The binder covers a patch on a KaiB-family circadian clock protein from an Actinomycetota bacterium, made of two helices and the loops that follow them.

Target: MNVGDEMATYSYRIYVVANRPSSRAALDNLRALCEASVPGDYELEVVDVLHQPDRAEVARIMVTPTVVKLAPLPRRRVIGDLSDRRLAAIALDLFGHEDEATRGGMR

Starting nanobody: QVQLQESGGGLVQAGGSLRLSCKASGITLSRYTTTWYRQAPGKERELVALINIWGSTRTVDSVKGRFTISRDNVQNTVYLEMNNLKPEDTAVYYCNARNYDLREDYWGQGTQVTVSS

This is the structural model for those sequences.
């Protein structure tokens, strides 16, 4: 059993104003996407912009909720509550992976 | 009454091939993320491959190019096609079906794969 030394490959941060319905929806949708695509291999960090405004300012967050993929590269940024889960999965690199040789097939 | 039944395991020489099957009853697998895990003696269970509700797949680097996951919605079965098997692939392979929104998480009993050199 590997405890305490294991590091997740996928890292996401979500910027929210806590207790807003759109913030709760975005977080739940993000968790669902990560569990569907990278179970056991992701970290989520929630940043409440009212409690940590400097962090939101440094990241230039203009609208909440906003989700940022921090790892693996490339970084991704998606605004909104992630209600279109398929589109959100694609935008956050959580949809799935195919070899380049098979990318010309049906989608 | 939900059941996931793995089959297709066995003893095979290095370089050989096996196809594992996970047949479901009581649920429709196309509504679940189906994941193959494996566990070797003395080791933690590890993810091998998954197919999500959109039909997209993910395979871990150690088996990429050798293992392929697929789903047959008519037979309600998910397959793991394993080629060029190596002794380090020796493990019990488990099928898991998970739906986060329904808080459902089902496991099969496992099927043994043993790869001899």
């Amino acid at each position: 059993m590997n405890v305490g030394d294991e590091m997740a490959t996928y890292s996401y941060r979500i910027y929210v104003v806590a207790n807003r319905p759109s913030s709760r929806a975005a977080l739940d949708n993000l968790r669902a996407l990560c569990e569907a695509s990278v179970p056991g291999d992701y970290e989520l960090e929630v940043v409440d912009v009212l409690h940590q405004p400097d962090r939101a300012e440094v990241a230039r967050i203009m609208v909440t909720p906003t989700v940022v993929k921090l790892a693996p590269l490339p970084r991704r940024r998606v605004i909104g509550d992630l209600s279109d889960r398929r589109l959100a999965a694609i935008a956050l690199d959580l949809f799935g992976h195919e070899d380049e040789a098979t990318r010309g097939g049906m989608r | 009454q939900v059941q996931l039944q793995e089959s297709g395991g066995g003893l095979v020489q290095a370089g050989g091939s096996l196809r594992l099957s996970c047949k479901a009853s009581g649920i429709t697998l196309s509504r679940y993320t189906t994941t193959w895990y494996r566990q070797a003696p003395g080791k933690e269970r590890e993810l091998v491959a998954l197919i999500n509700i959109w039909g997209s797949t993910r395979t871990v680097d150690s088996v990429k190019g050798r293992f392929t996951i697929s789903r047959d919605n008519v037979q309600n079965t998910v397959y793991l096609e394993m080629n060029n098997l190596k002794p380090e692939d020796t493990a019990v392979y488990y099928c898991n079906a998970r739906n986060y929104d329904l808080r459902e998480d089902y496991w099969g009993q496992g099927t043994q794969v043993t790869v001899s050199s």

Structures and outcomes here are all computed, so every change in binding is a prediction, with no measurement behind it. Numbering runs sequentially along each chain, not by an antibody scheme. Changed residues always belong to the binder, and the residues they touch belong to the target. Each mutant is built on, and compared with, the best design so far, called the parent.

We begin with Y100F+R103L in CDR3. Y100 hydrogen-bonds to D28 and lies against R31, A32 and E35 on a target helix, while R103 only grazes D28. The mutant scores far below the parent, and no reliable pose emerges. Phenylalanine keeps the ring but lacks the hydroxyl, so a lost hydrogen bond may be responsible, though R103L could contribute.

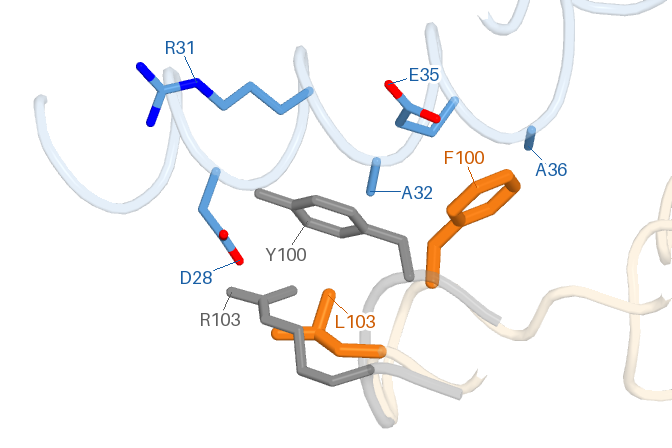
Y100F+R103L overlaid on the parent pose near target D28, R31 and E35, with old side chains gray, new ones orange and target residues blue. Dashes in these pictures mark polar contacts in a single prediction; some don't hold up in repeat predictions, and the text doesn't count them.

R58N+Y100I replaces that tyrosine along with a CDR2 arginine that rests on V38 and forms a salt bridge with D41. The predicted effect is strongly negative. The binder's placement is uncertain, but asparagine cannot supply the charge, nor isoleucine the ring and hydroxyl.

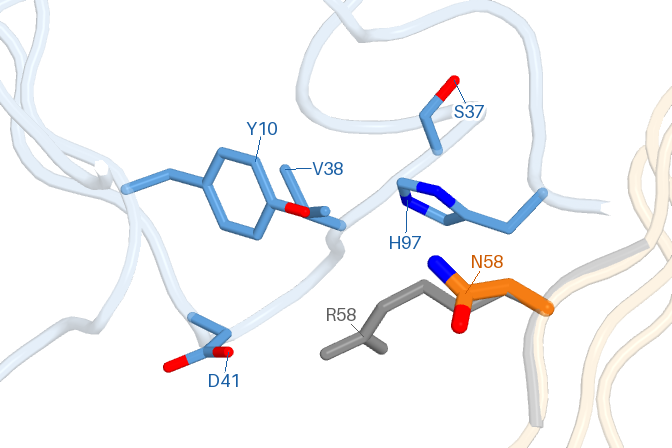
R58N overlaid near target V38 and D41.

In L50A+D101R, the CDR2 leucine contacts P39, and the CDR3 aspartate pairs with R85 while sitting near the like-charged D28. The pair is predicted to destabilize the complex severely, leaving no trustworthy pose. Arginine might suit D28 but would probably repel R85, and alanine offers P39 less surface.

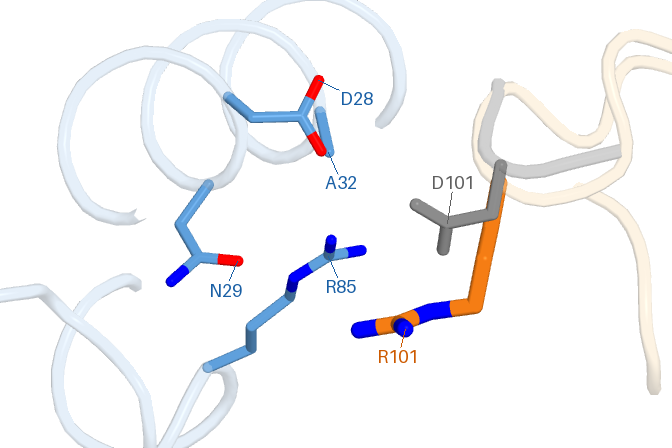
D101R overlaid near target D28 and R85.

N52F+D101E alters the same aspartate and a CDR2 asparagine that hydrogen-bonds to the backbone of F95. It scores far below the parent, with its contacts unresolved. Glutamate preserves charge but adds length, whereas a phenylalanine side chain cannot make that hydrogen bond.

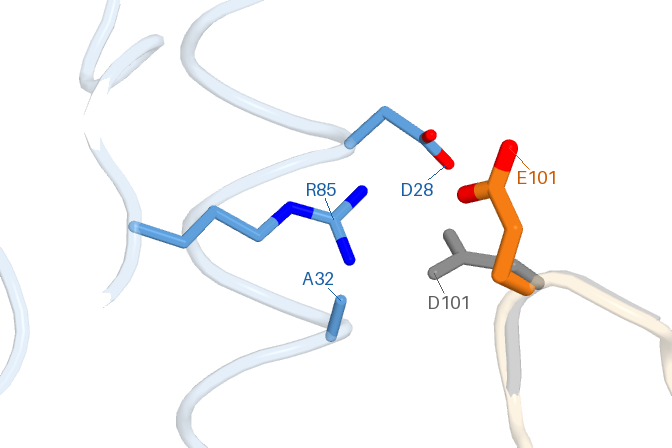
D101E overlaid near target D28, A32 and R85.

L50R+Y100E puts charges in place of the leucine on P39 and the tyrosine on the helix. This is predicted to be very harmful. With no dependable pose, we can only infer that arginine suits the proline poorly, or that glutamate is repelled by the target's D28 and E35.

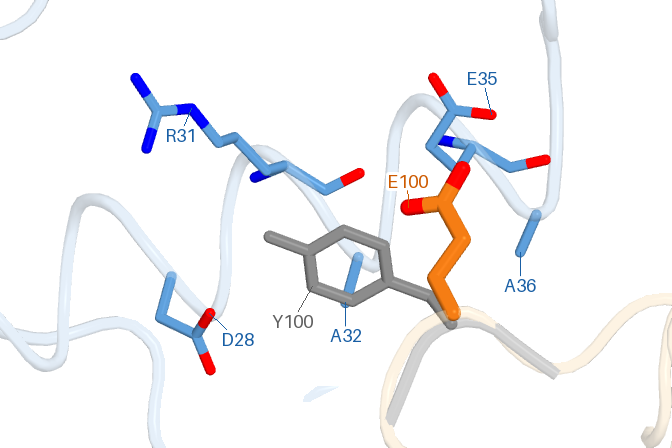
Y100E overlaid near target D28, R31 and E35.

L50M+T57I changes the P39 contact and a CDR2 threonine that just brushes G96 and H97. The mutant scores below the parent, and its pose is doubtful. Methionine is hydrophobic like leucine but more flexible, so shape may matter here, as may the loss of threonine's hydroxyl.

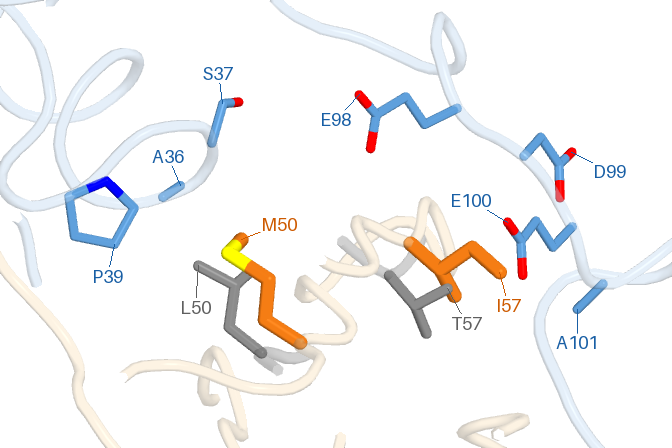
L50M+T57I with target A36, S37 and P39.

T33I+L50F involves the same leucine and a CDR1 threonine that touches A36 and hydrogen-bonds to its backbone. The predicted effect is large and negative, and the binder finds no convincing position. Both replacements are bulkier and might crowd the end of the target helix.

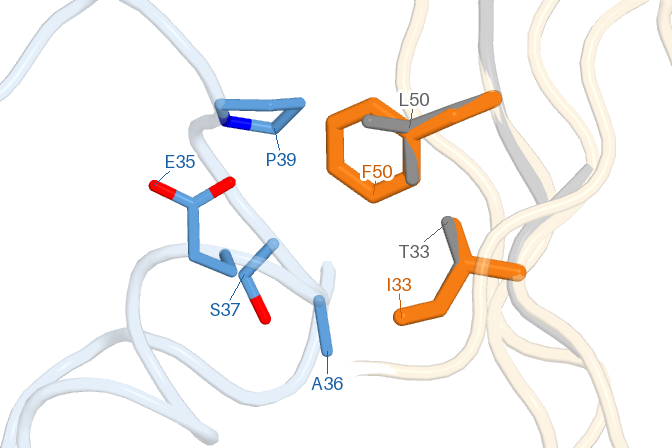
T33I+L50F overlaid near target A36, S37 and P39.

S56G+D105R changes a CDR2 serine lying against F95 and a CDR3 aspartate with no lasting target contact. It is predicted to stabilize the complex and becomes the parent. G56 only skims F95 and G96, and R105 makes no steady contact, but L50 now also packs against S37 and N52 gains a hydrogen bond to it. Glycine may let CDR2 settle more closely, although the two changes cannot be separated.

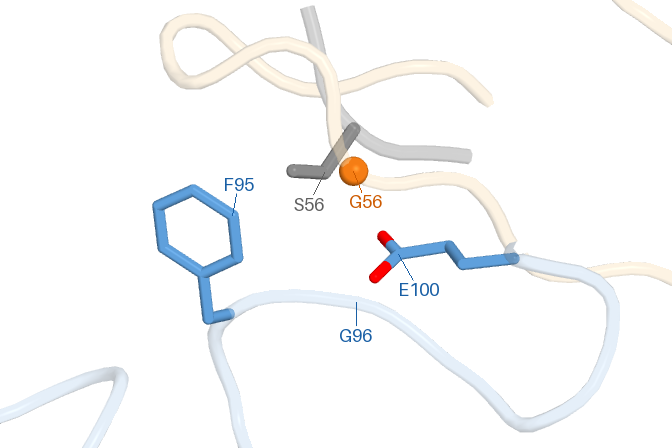
S56G with target F95, G96 and E100.

N52D+Y100L replaces the asparagine, now bonded to both S37 and the F95 backbone, and the tyrosine on the helix. It scores far below the new parent and yields no credible pose. Aspartate matches asparagine in size but cannot donate a hydrogen bond, and leucine cannot form one with D28.

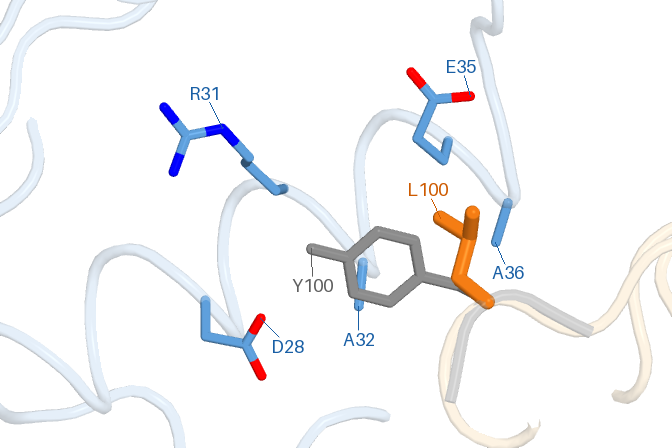
Y100L overlaid near target D28, R31 and E35.

Consider W54Y+T57Q in CDR2. W54 nestles among L33, R85, R86, A89 and F95, and in this parent T57 shares a backbone-to-backbone hydrogen bond with H97. The changes are predicted to be very harmful, and the pose is unsettled. Tyrosine probably fills the tryptophan's site less well; glutamine keeps its backbone groups but could shift the loop.

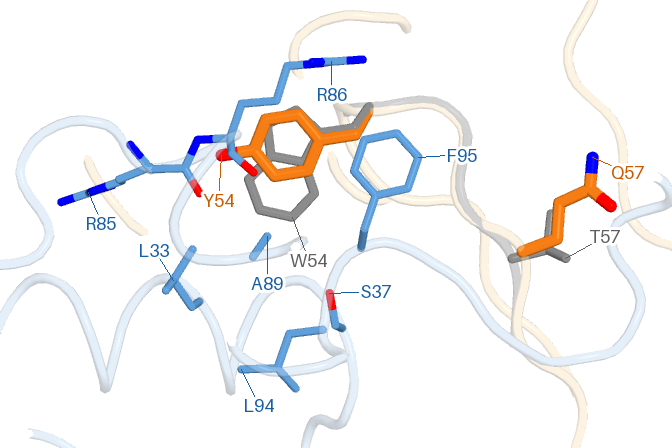
W54Y+T57Q overlaid near target L33, R85, A89 and F95.

G56K+Y100K places lysines at the glycine skimming F95 and G96 and at the tyrosine bonded to D28. A large destabilization of the complex is predicted, without a reliable pose. Lysine could in principle pair with the helix's acids, but it has no flat face for packing, and it may be too large for position 56.

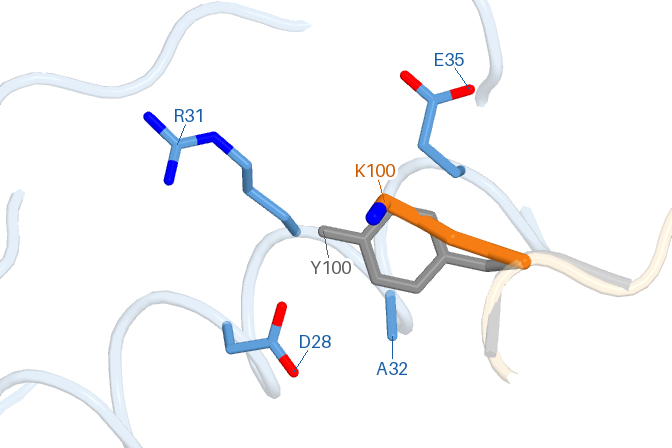
Y100K overlaid near target D28, R31 and E35.

L50A+Y100R changes the leucine on S37 and P39 and, again, the tyrosine along the helix. The mutant scores far below the parent, and its placement is unclear. Positive charge may be no substitute for the tyrosine ring, though the shortened leucine is also a suspect.

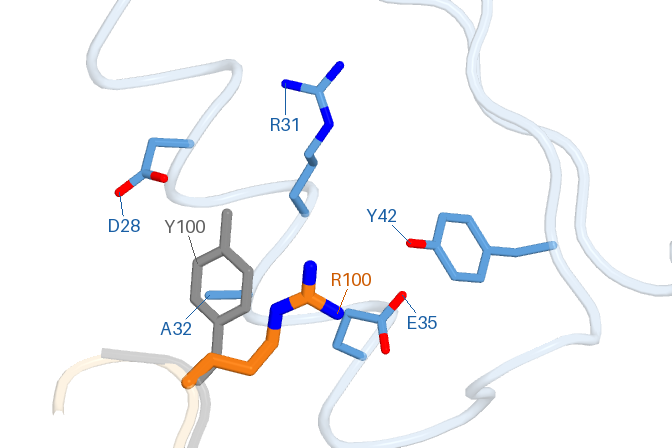
Y100R overlaid near target D28, R31 and E35.

With N52H+Y100D, the side chains bonded to S37, F95 and D28 are exchanged. The predicted effect is strongly negative, and no pose stands out. Histidine can form hydrogen bonds, but perhaps not with asparagine's geometry, and aspartate would face an already acidic stretch of helix.

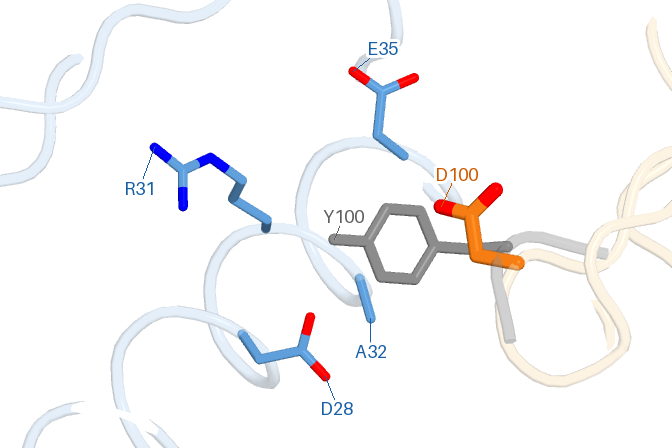
Y100D overlaid near target D28, R31 and E35.

T59Y+Y100K combines a CDR2 threonine that has no steady contact with the tyrosine covering R31, A32 and E35. It scores far below the parent. The binder adopts a different pose, with K100 against Y10, V38 and D93 and hydrogen-bonded to the D93 backbone. Y59 makes no steady contact either, which suggests, without proving it, that the tyrosine at 100 holds the original orientation.

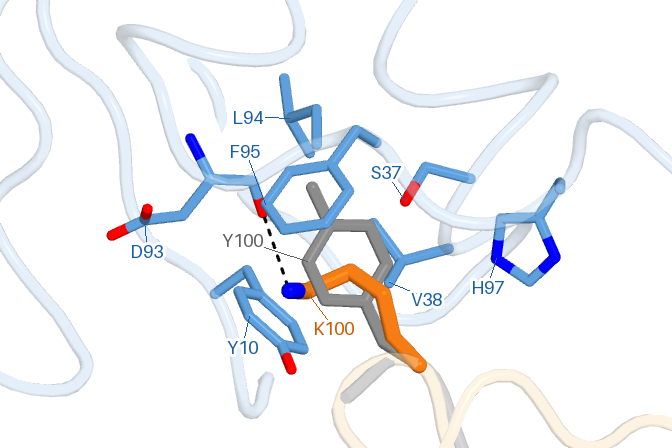
Y100K near target Y10, V38 and D93, with the parent laid onto the mutant's pose.

N52H+T57Y alters two hydrogen-bonding CDR2 residues, the first linked to S37 and F95, the second to H97. The pair is predicted to be very harmful. The pose is too uncertain to read, but two rings may not fit where the loop approaches the target's backbone.

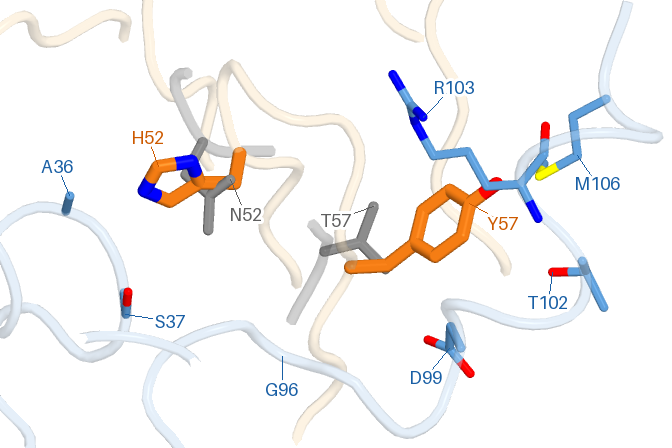
N52H+T57Y with target A36, S37 and G96.

N52A+Y100R again replaces the partners of S37, F95 and D28. This is predicted to destabilize the complex greatly, and no firm pose results. Alanine would hardly crowd the site, so it may be the lost hydrogen bonds that count, along with the missing tyrosine.

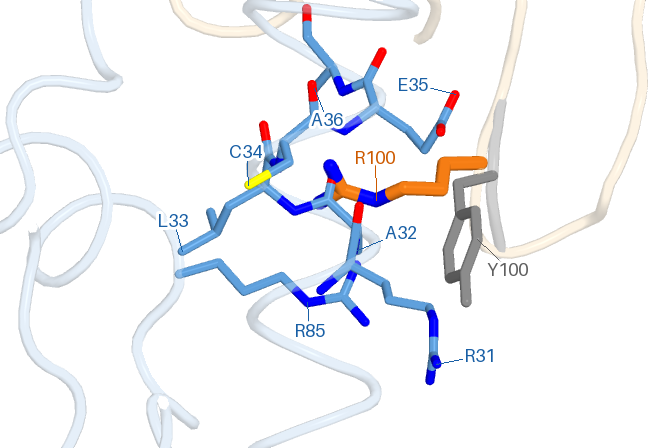
Y100R overlaid near target R31, A32 and E35.

D101G+R103Y changes the aspartate paired with R85 and the arginine grazing D28. The mutant scores far below the parent, with no dependable placement. Glycine removes any repulsion from D28, but it also gives up the salt bridge and may loosen CDR3.

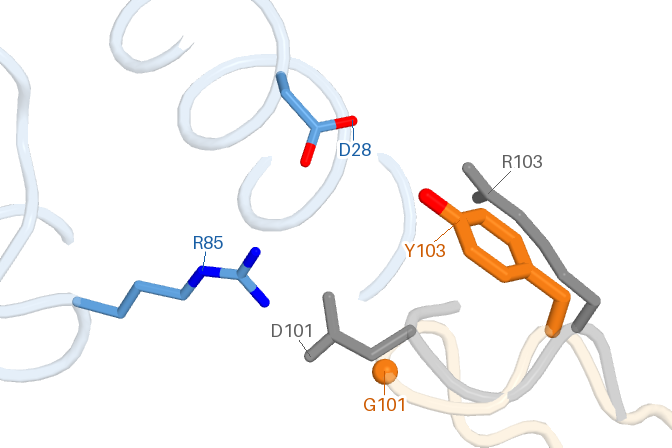
D101G+R103Y overlaid near target D28 and R85.

R31S+R98N removes two binder arginines: one in CDR1 with no steady contact, and one in CDR3 that forms a salt bridge with E35. The pair is predicted to be helpful and is carried forward. Neither S31 nor N98 holds a target contact, so the contacts do not explain the gain, but that salt bridge appears dispensable.

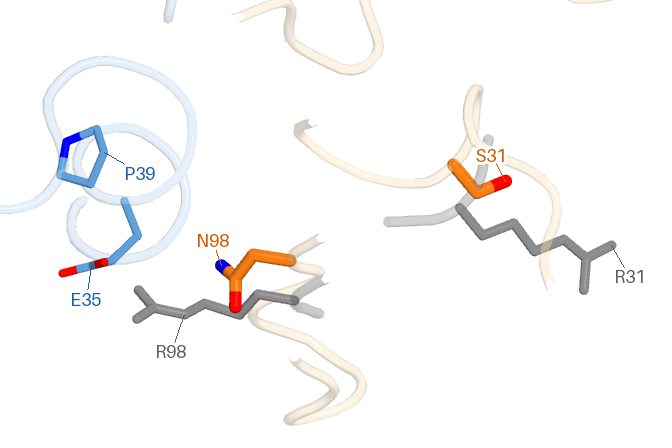
R31S+R98N with target E35 and P39.

The best design is therefore R31S+S56G+R98N+D105R. It scores far above the starting nanobody, and its interface is predicted with moderate confidence.

Final nanobody: QVQLQESGGGLVQAGGSLRLSCKASGITLSSYTTTWYRQAPGKERELVALINIWGGTRTVDSVKGRFTISRDNVQNTVYLEMNNLKPEDTAVYYCNANNYDLRERYWGQGTQVTVSS

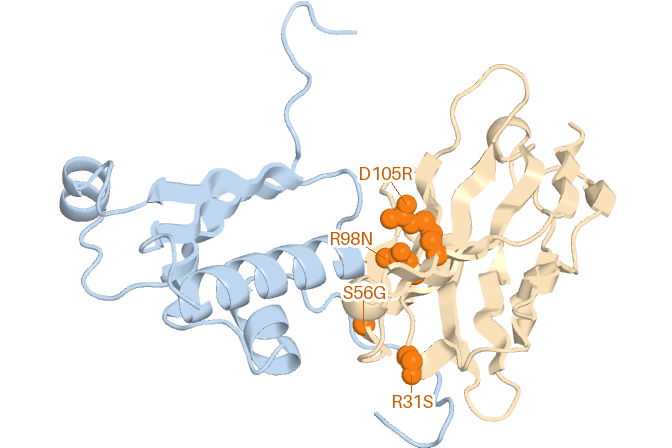
The final complex, with the target pale blue, the binder pale orange and side chains that differ from the start as orange spheres.

For this target, the predictions favor keeping two aromatic side chains on the binder: Y100, which lies along the target helix and hydrogen-bonds to D28, and W54, seated among target L33, R85, R86, A89 and F95. They favor a small amide at binder position 52 for the target's S37 and F95 backbone, leucine at 50 over S37 and P39, and aspartate at 101 facing R85. Binder T33 and R58 rest on target A36 and V38, while T57 bonds to the H97 backbone. Glycine at 56, serine at 31, asparagine at 98 and arginine at 105 belong to the favored combinations, with little or no direct contact.

The predictions argue against replacing the binder's Y100, even with phenylalanine or a positive charge, against resizing L50 or altering N52 or D101, and against added bulk at 33, 56 or 57. Because every mutant carries two changes, these preferences are inferences, best supported at binder positions 100, 52 and 50, where many different replacements all occur in mutants that score below their parent.